The target is a HEAT repeat domain-containing protein.

Target sequence: MSCATSEAALVALDQIDRDHYADRLEAVLSDDHHAARRNALISLFKLRGEDVLDDAIGLAADPSDRVRKWAAHVLGGIDDDRARTTLEGLAMSDDSDIVALTARHARSVDPDRFRRRFAGALEEGDTLLPGEDLLNRQPTL

Starting binder sequence: SEEEFDRILKKMRKKAKENMKELGIEGLKNIDVSLYVEGGKMLVTVDLDPKEYSKEDMKKINKLKKLMKKTLKKLAQ

In silico complex, binder last:
Amino acid sequence: MSCATSEAALVALDQIDRDHYADRLEAVLSDDHHAARRNALISLFKLRGEDVLDDAIGLAADPSDRVRKWAAHVLGGIDDDRARTTLEGLAMSDDSDIVALTARHARSVDPDRFRRRFAGALEEGDTLLPGEDLLNRQPTL
Amino acid sequence: SEEEFDRILKKMRKKAKENMKELGIEGLKNIDVSLYVEGGKMLVTVDLDPKEYSKEDMKKINKLKKLMKKTLKKLAQ
């Protein structure tokens, strides 16, 4: 058995670990606390990119304007017609000024550049995403 | 321009970090500092749920809000 088999096994284990983390974050999207829901979405976007589209659309209807604000941020980084339609609805109709502002801004920026703005803050050693902190402080969630 | 926005955004994030450290609130969680364009002008927000913080910390957070707005006016002139 060669080293290639051992390398394939290590890649598979890393993928399983990331999938388990993502599954835990998916469960947190329905947590009672709005900060946990928001942070889980942000962390999922980092892990899965545009694959969080359905989650972000769902959270754009969240009762918390902080969650809806970050759903708009995430949707702004996804190049997809449903993301753009959802952003339009938030910009026109959301009762929170900050959500509507965020949605208008997200609609005005190319999704790839908007996404890099989000990622750039993380790469410069800015604060650890609160979603990871919440998961660490809430081991059962 | 998009490049100007990106440069100001980078400086605002750095200044937010510095201001939070100086105010002794760098350990607080769930505070969002965001930069927007509205009507051709840049706006900065500091977004949070005030129920999650003590009165003492809210005083410092309100000072952070004022400092971030002042910094943006200086950078965007």

All the structures and binding outcomes here come from computation, and none has been measured.

How does Y36K alter the interaction, given that Tyr36, in the starting binder's first strand, rests against the target's Ile98, Leu101, Thr102 and His105 and hydrogen-bonds to Thr102? The predicted interaction is greatly diminished, so the starting binder remains the template, the best design so far. The variant cannot be placed reliably, probably because a flexible, charged lysine is a poor substitute for a ring on this largely nonpolar patch.

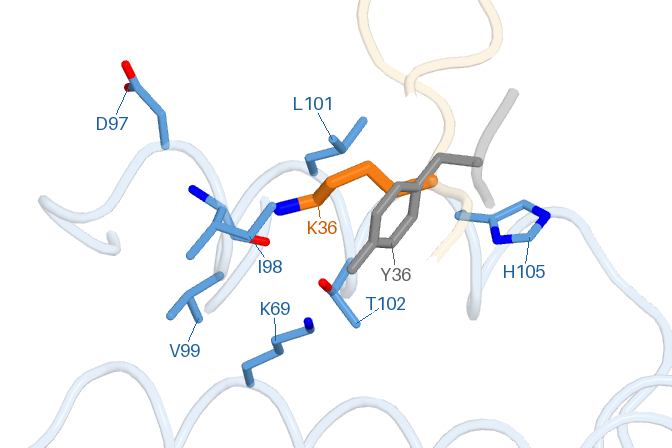
Y36K is overlaid on the starting pose near the target's Ile98, Leu101, Thr102 and His105, with the old side chain gray, the new one orange and target residues blue. The close-ups each come from a single predicted structure, whose polar contacts are dashed; some don't hold up in repeat predictions, and the text doesn't count them.

True or false: S34D, at a first-strand serine that hydrogen-bonds to the target's Lys69, would cost some binding? False; predicted binding improves, and this variant becomes the template. Asp34 forms a salt bridge with Lys69, and the binder's Asp32 gains one with the target's Arg66, though a few other contacts lapse. Added negative charge likely suits this basic patch.

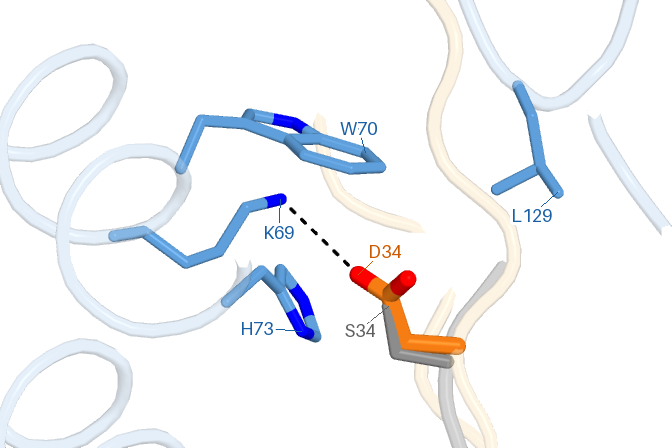
S34D is shown with the target's Lys69, Trp70 and His73.

Is the R13L and L48D variant an improvement, when the binder's first-helix Arg13 hydrogen-bonds to the backbone of the target's Arg117 and lies against Ala121, while its loop residue Leu48 only grazes the target's Arg66? No, it is a large predicted regression. Asp48 makes a backbone hydrogen bond to Arg66, but Leu13 finds no lasting partner, and the binder's Glu2 lets go of Arg117. A loosened helix may be responsible, though neither swap is tried alone.

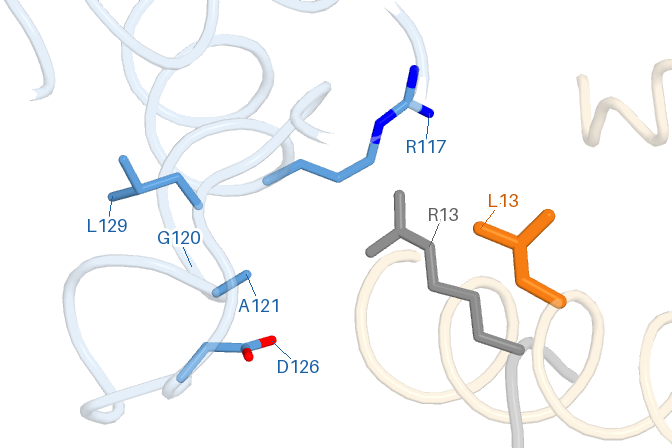
R13L is shown with the target's Arg117, Gly120 and Ala121.

True or false: V37T with E38D would boost affinity, where the binder's first strand brushes the target's His105 with Val37 and meets Leu101 and Arg104 with Glu38? True, predicted affinity goes up, and both swaps enter the template. Thr37 makes a backbone hydrogen bond to His105, while Asp38 preserves the packing on Leu101 and the salt bridge to Arg104. The new bond may steady the strand, but the two swaps share the credit.

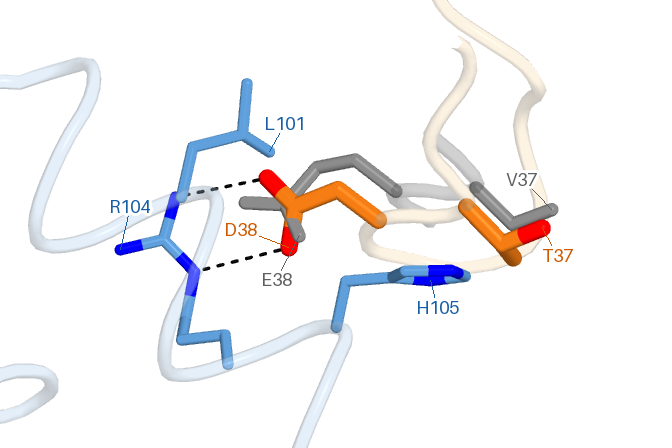
V37T and E38D are shown with the target's Leu101, Arg104 and His105.

What do N30D and P50E do in the binder's loops, where Asn30 hydrogen-bonds to the target's Arg38 and Asn39, and Pro50 has no regular partner? They leave the predicted interaction about the same, and the template stands. In a shifted pose, Asp30 forms a salt bridge with Arg38 but gives up Asn39, perhaps an even trade. Glu50 stays unengaged.

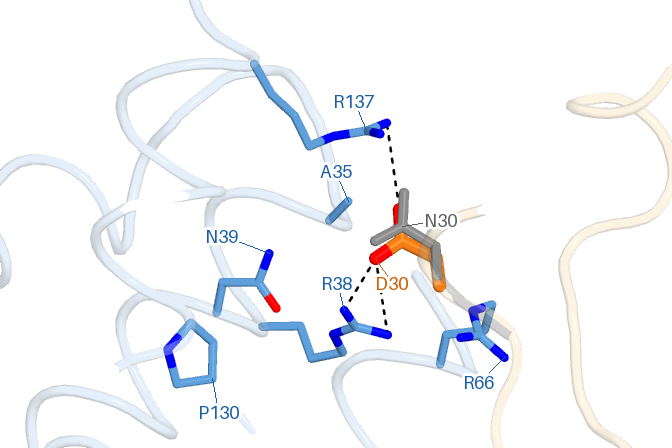
N30D is shown with the target's Arg38, Asn39 and Arg66.

True or false: D49Y, at a binder loop aspartate lying against the target's Arg66, would cost some binding? True, much of the predicted binding is lost, and the swap is dropped. No dependable pose emerges, so one can only infer that a bulky, neutral ring suits this basic surface less well than a small acid.

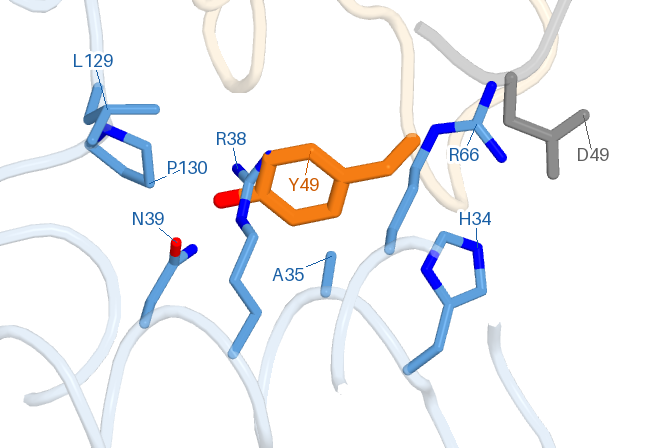
D49Y is overlaid on the template's pose near the target's His34, Arg38 and Arg66.

Does K17M with D38E improve binding, given that the binder's first-helix Lys17 skims the target's Gly125 and Asp126, and its Asp38 engages Leu101 and Arg104? No; predicted binding is about level, and neither swap is kept. Met17 makes no lasting contact, and Glu38 holds the same partners as Asp38. Either acid seems to serve, which hints that Thr37 drove the earlier gain.

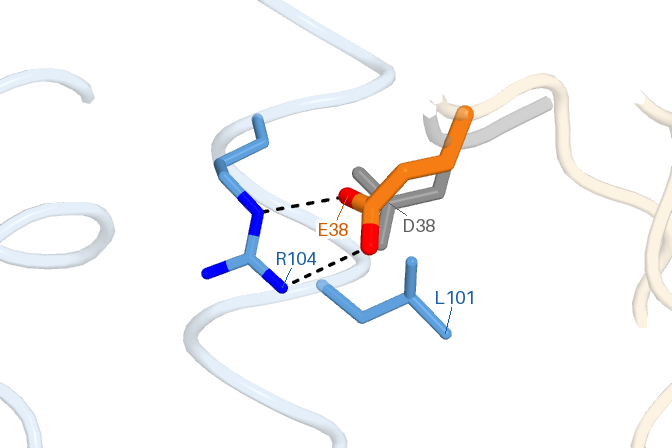
D38E is shown with the target's Leu101 and Arg104.

True or false: D34S with D47T would boost affinity, when both binder aspartates form salt bridges with the target's Lys69, and second-strand Asp47 also reaches Arg66 and Ile98? False; predicted affinity falls sharply, and both aspartates stay. The pose moves, Ser34 has no stable partner, and Thr47 merely leans on Arg66. Removing two charges from the basic patch is the likely cause, although their shares cannot be separated.

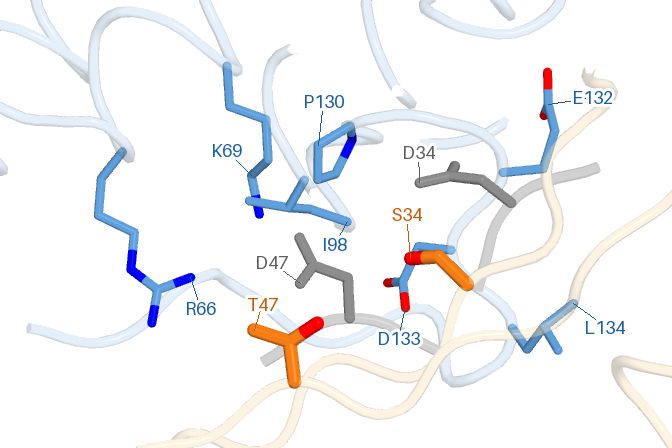
D34S and D47T are shown with the target's Arg66, Lys69 and Ile98.

How does D32N affect the interaction, given that the binder's first-strand Asp32 forms salt bridges with the target's Arg38 and Lys69 and both packs against and hydrogen-bonds to Trp70? The predicted interaction is much weaker, and the swap is discarded. In an altered pose, Asn32 still lies on Trp70 and bonds to the backbone of the target's Leu128, but the salt bridges are gone. Since the two side chains are similar in shape, charge appears to be what matters.

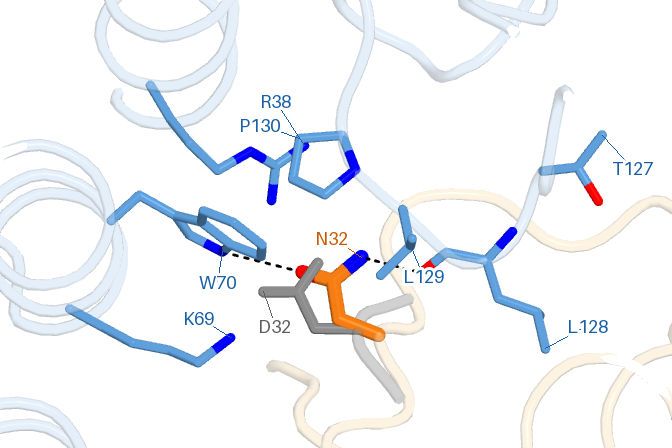
D32N is shown with the target's Arg38, Lys69, Trp70 and Leu128.

True or false: L43I, at a second-strand binder leucine resting on the target's Leu101, would cost some binding? False; the variant gains predicted binding and becomes the template. Ile43 touches the same leucine, so the contacts do not explain the gain. Isoleucine's general preference for strands may help.

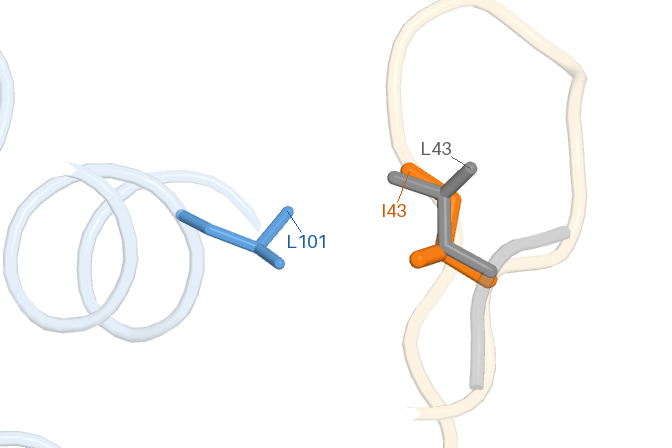
L43I is shown with the target's Leu101.

Is F5E with L9V an improvement in the binder's first helix, where Phe5 lies against the target's His105 and Arg117, and Leu9 against Arg117? No, it is a predicted regression, and the template is unchanged. The pose shifts, Glu5 only grazes the target's Arg113, and Val9 scarcely reaches Arg117, which also loses its bonds to the binder's Glu2 and Arg13. Larger nonpolar side chains probably seat the helix here, though the swaps are only tried together.

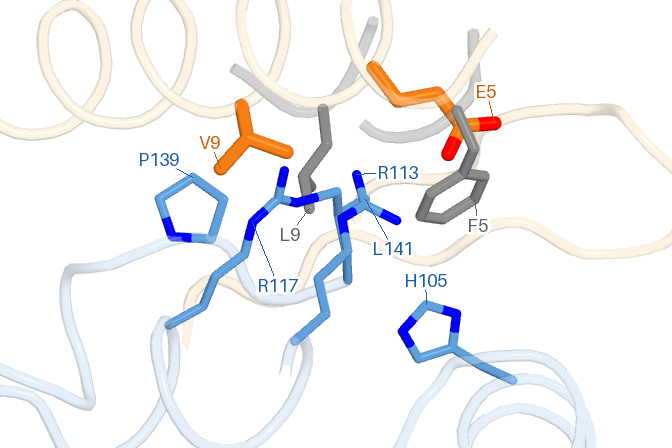
F5E and L9V are shown with the target's His105, Arg113 and Arg117.

True or false: E26D with L48V would boost affinity, when these binder loop residues just brush the target's Gln138 and Arg66, respectively? False; predicted affinity stays about level, and neither swap is adopted. Asp26 has no lasting contact and Val48 still only skims Arg66, so both positions appear peripheral.

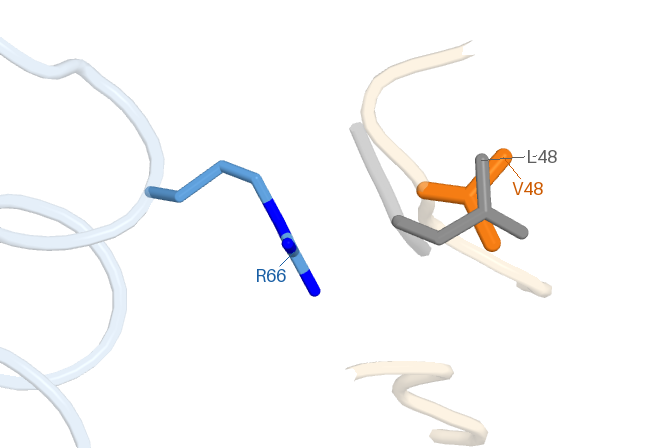
L48V is shown with the target's Arg66.

What does E26D do alone, shortening the binder loop glutamate that lightly touches the target's Gln138? It leaves the predicted interaction essentially unaltered, and the template keeps Glu26. Asp26 again finds no partner, suggesting that the touch contributes little.

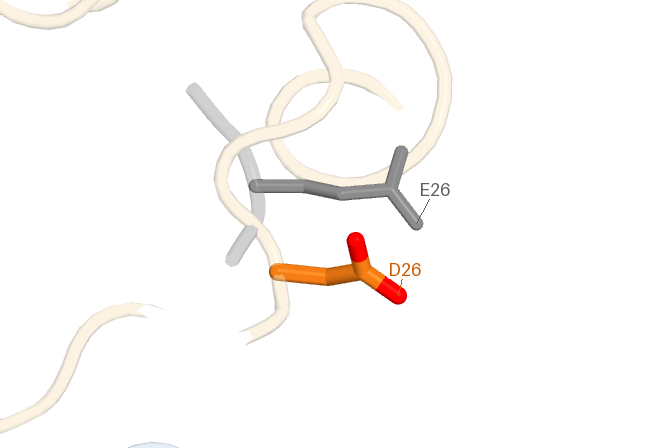
E26D is shown with no target residue near enough to be drawn.

True or false: D6W, at a first-helix binder aspartate that forms salt bridges with the target's Arg113 and Arg117, would cost some binding? True, the predicted loss is large, and Asp6 stays. Trp6 packs against the target's Arg117 and Leu128, but the pose moves and the binder's Phe5, Leu9 and Arg13 all lose contacts with Arg117. The big ring seems both to forfeit the charge pairing and to displace its neighbors.

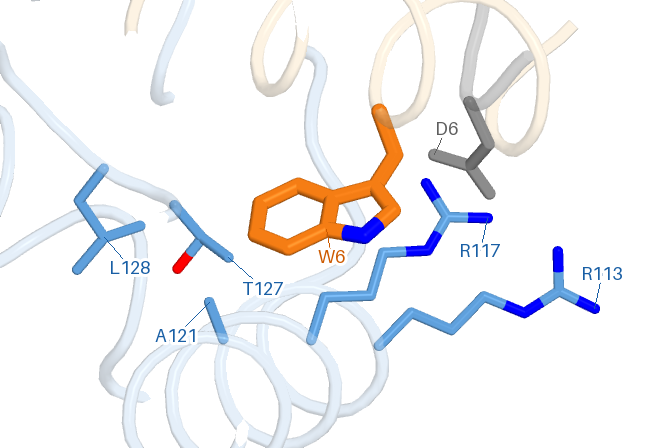
D6W is shown with the target's Arg113, Arg117 and Leu128.

Does K29I improve binding, given that the binder's loop residue Lys29 rests on the target's Asn136 and hydrogen-bonds to its backbone? No, predicted binding worsens, and the swap is set aside. Ile29 only brushes the target's Arg137, and in the shifted pose the binder's Asp32 loses its salt bridge to the target's Arg38. Isoleucine probably lacks the reach and polar tip this spot favors.

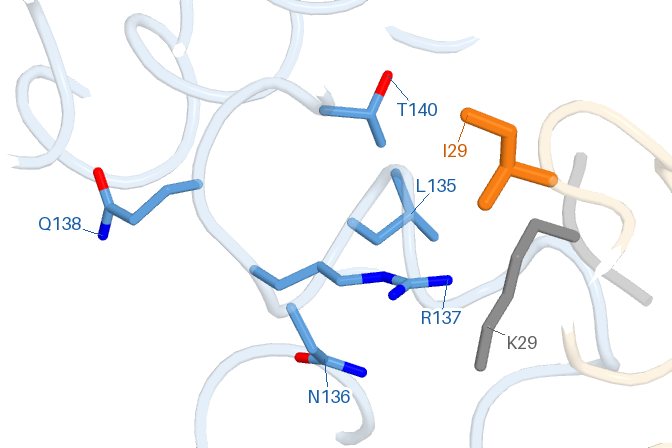
K29I is shown with the target's Asn136 and Arg137.

True or false: M20Y with V33M would boost affinity, when the binder's first-helix Met20 has no regular target contact and its first-strand Val33 sits against the target's Leu141? False; predicted affinity goes down, and neither swap is retained. The pose changes, Tyr20 stays unengaged, and Met33 leaves Leu141 to graze the target's Gly131. The lost packing may be the cause, but an effect of Tyr20 on the fold cannot be excluded.

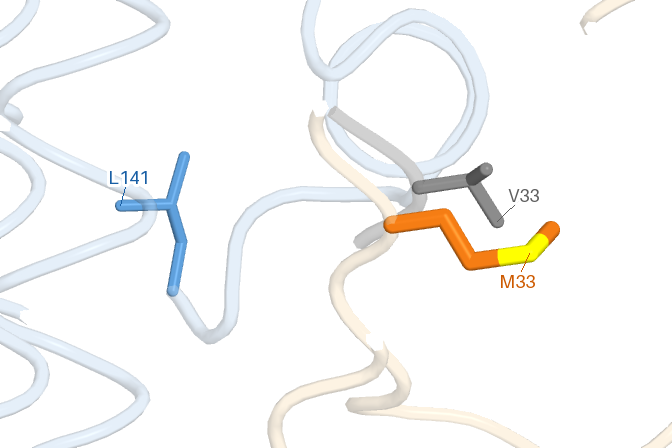
V33M is shown with the target's Leu141.

How does E3N alter the interaction, when the binder's first-helix Glu3 only skims the target's Arg113? The predicted interaction is about the same, and the template stands. Asn3 makes a similarly faint contact, so this charge seems dispensable.

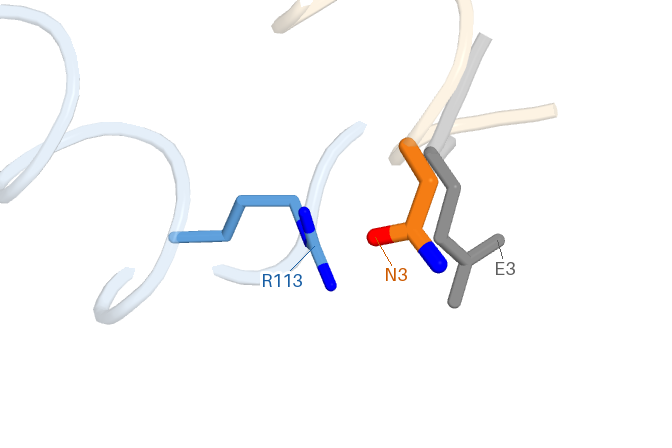
E3N is shown with the target's Arg113.

The best design overall carries S34D, V37T, E38D and L43I, and is predicted to bind far better than the starting binder, with a confidently modelled interface.

Final binder sequence: SEEEFDRILKKMRKKAKENMKELGIEGLKNIDVDLYTDGGKMIVTVDLDPKEYSKEDMKKINKLKKLMKKTLKKLAQ

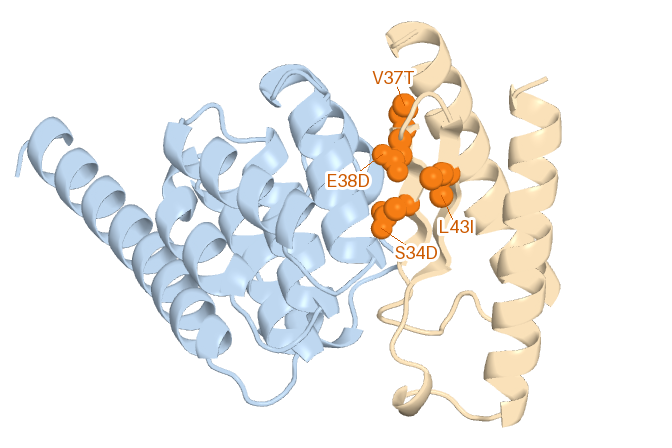
The final complex is shown with the target pale blue, the binder pale orange and the side chains that differ from the start as orange spheres.

What does this target want from a binder? The predictions favor acids facing its basic residues: binder Asp32, Asp34 and Asp47 at the patch formed by Arg38, Arg66 and Lys69, Asp49 nearby, Asp6 between Arg113 and Arg117, and either acid at position 38 for Arg104. They also favor nonpolar packing, with binder Tyr36 and Ile43 on the target's Leu101, Phe5 and Leu9 on Arg117, and probably Val33 on Leu141. Hydrogen bonds to the target from the binder's Arg13, Lys29 and Thr37 appear worth keeping, while binder positions 3, 17, 26, 30 and 50 tolerate the swaps tried. The predictions argue against neutralizing the central acids, putting bulky rings at positions 6 or 49, and replacing the main packing residues with charged or smaller ones.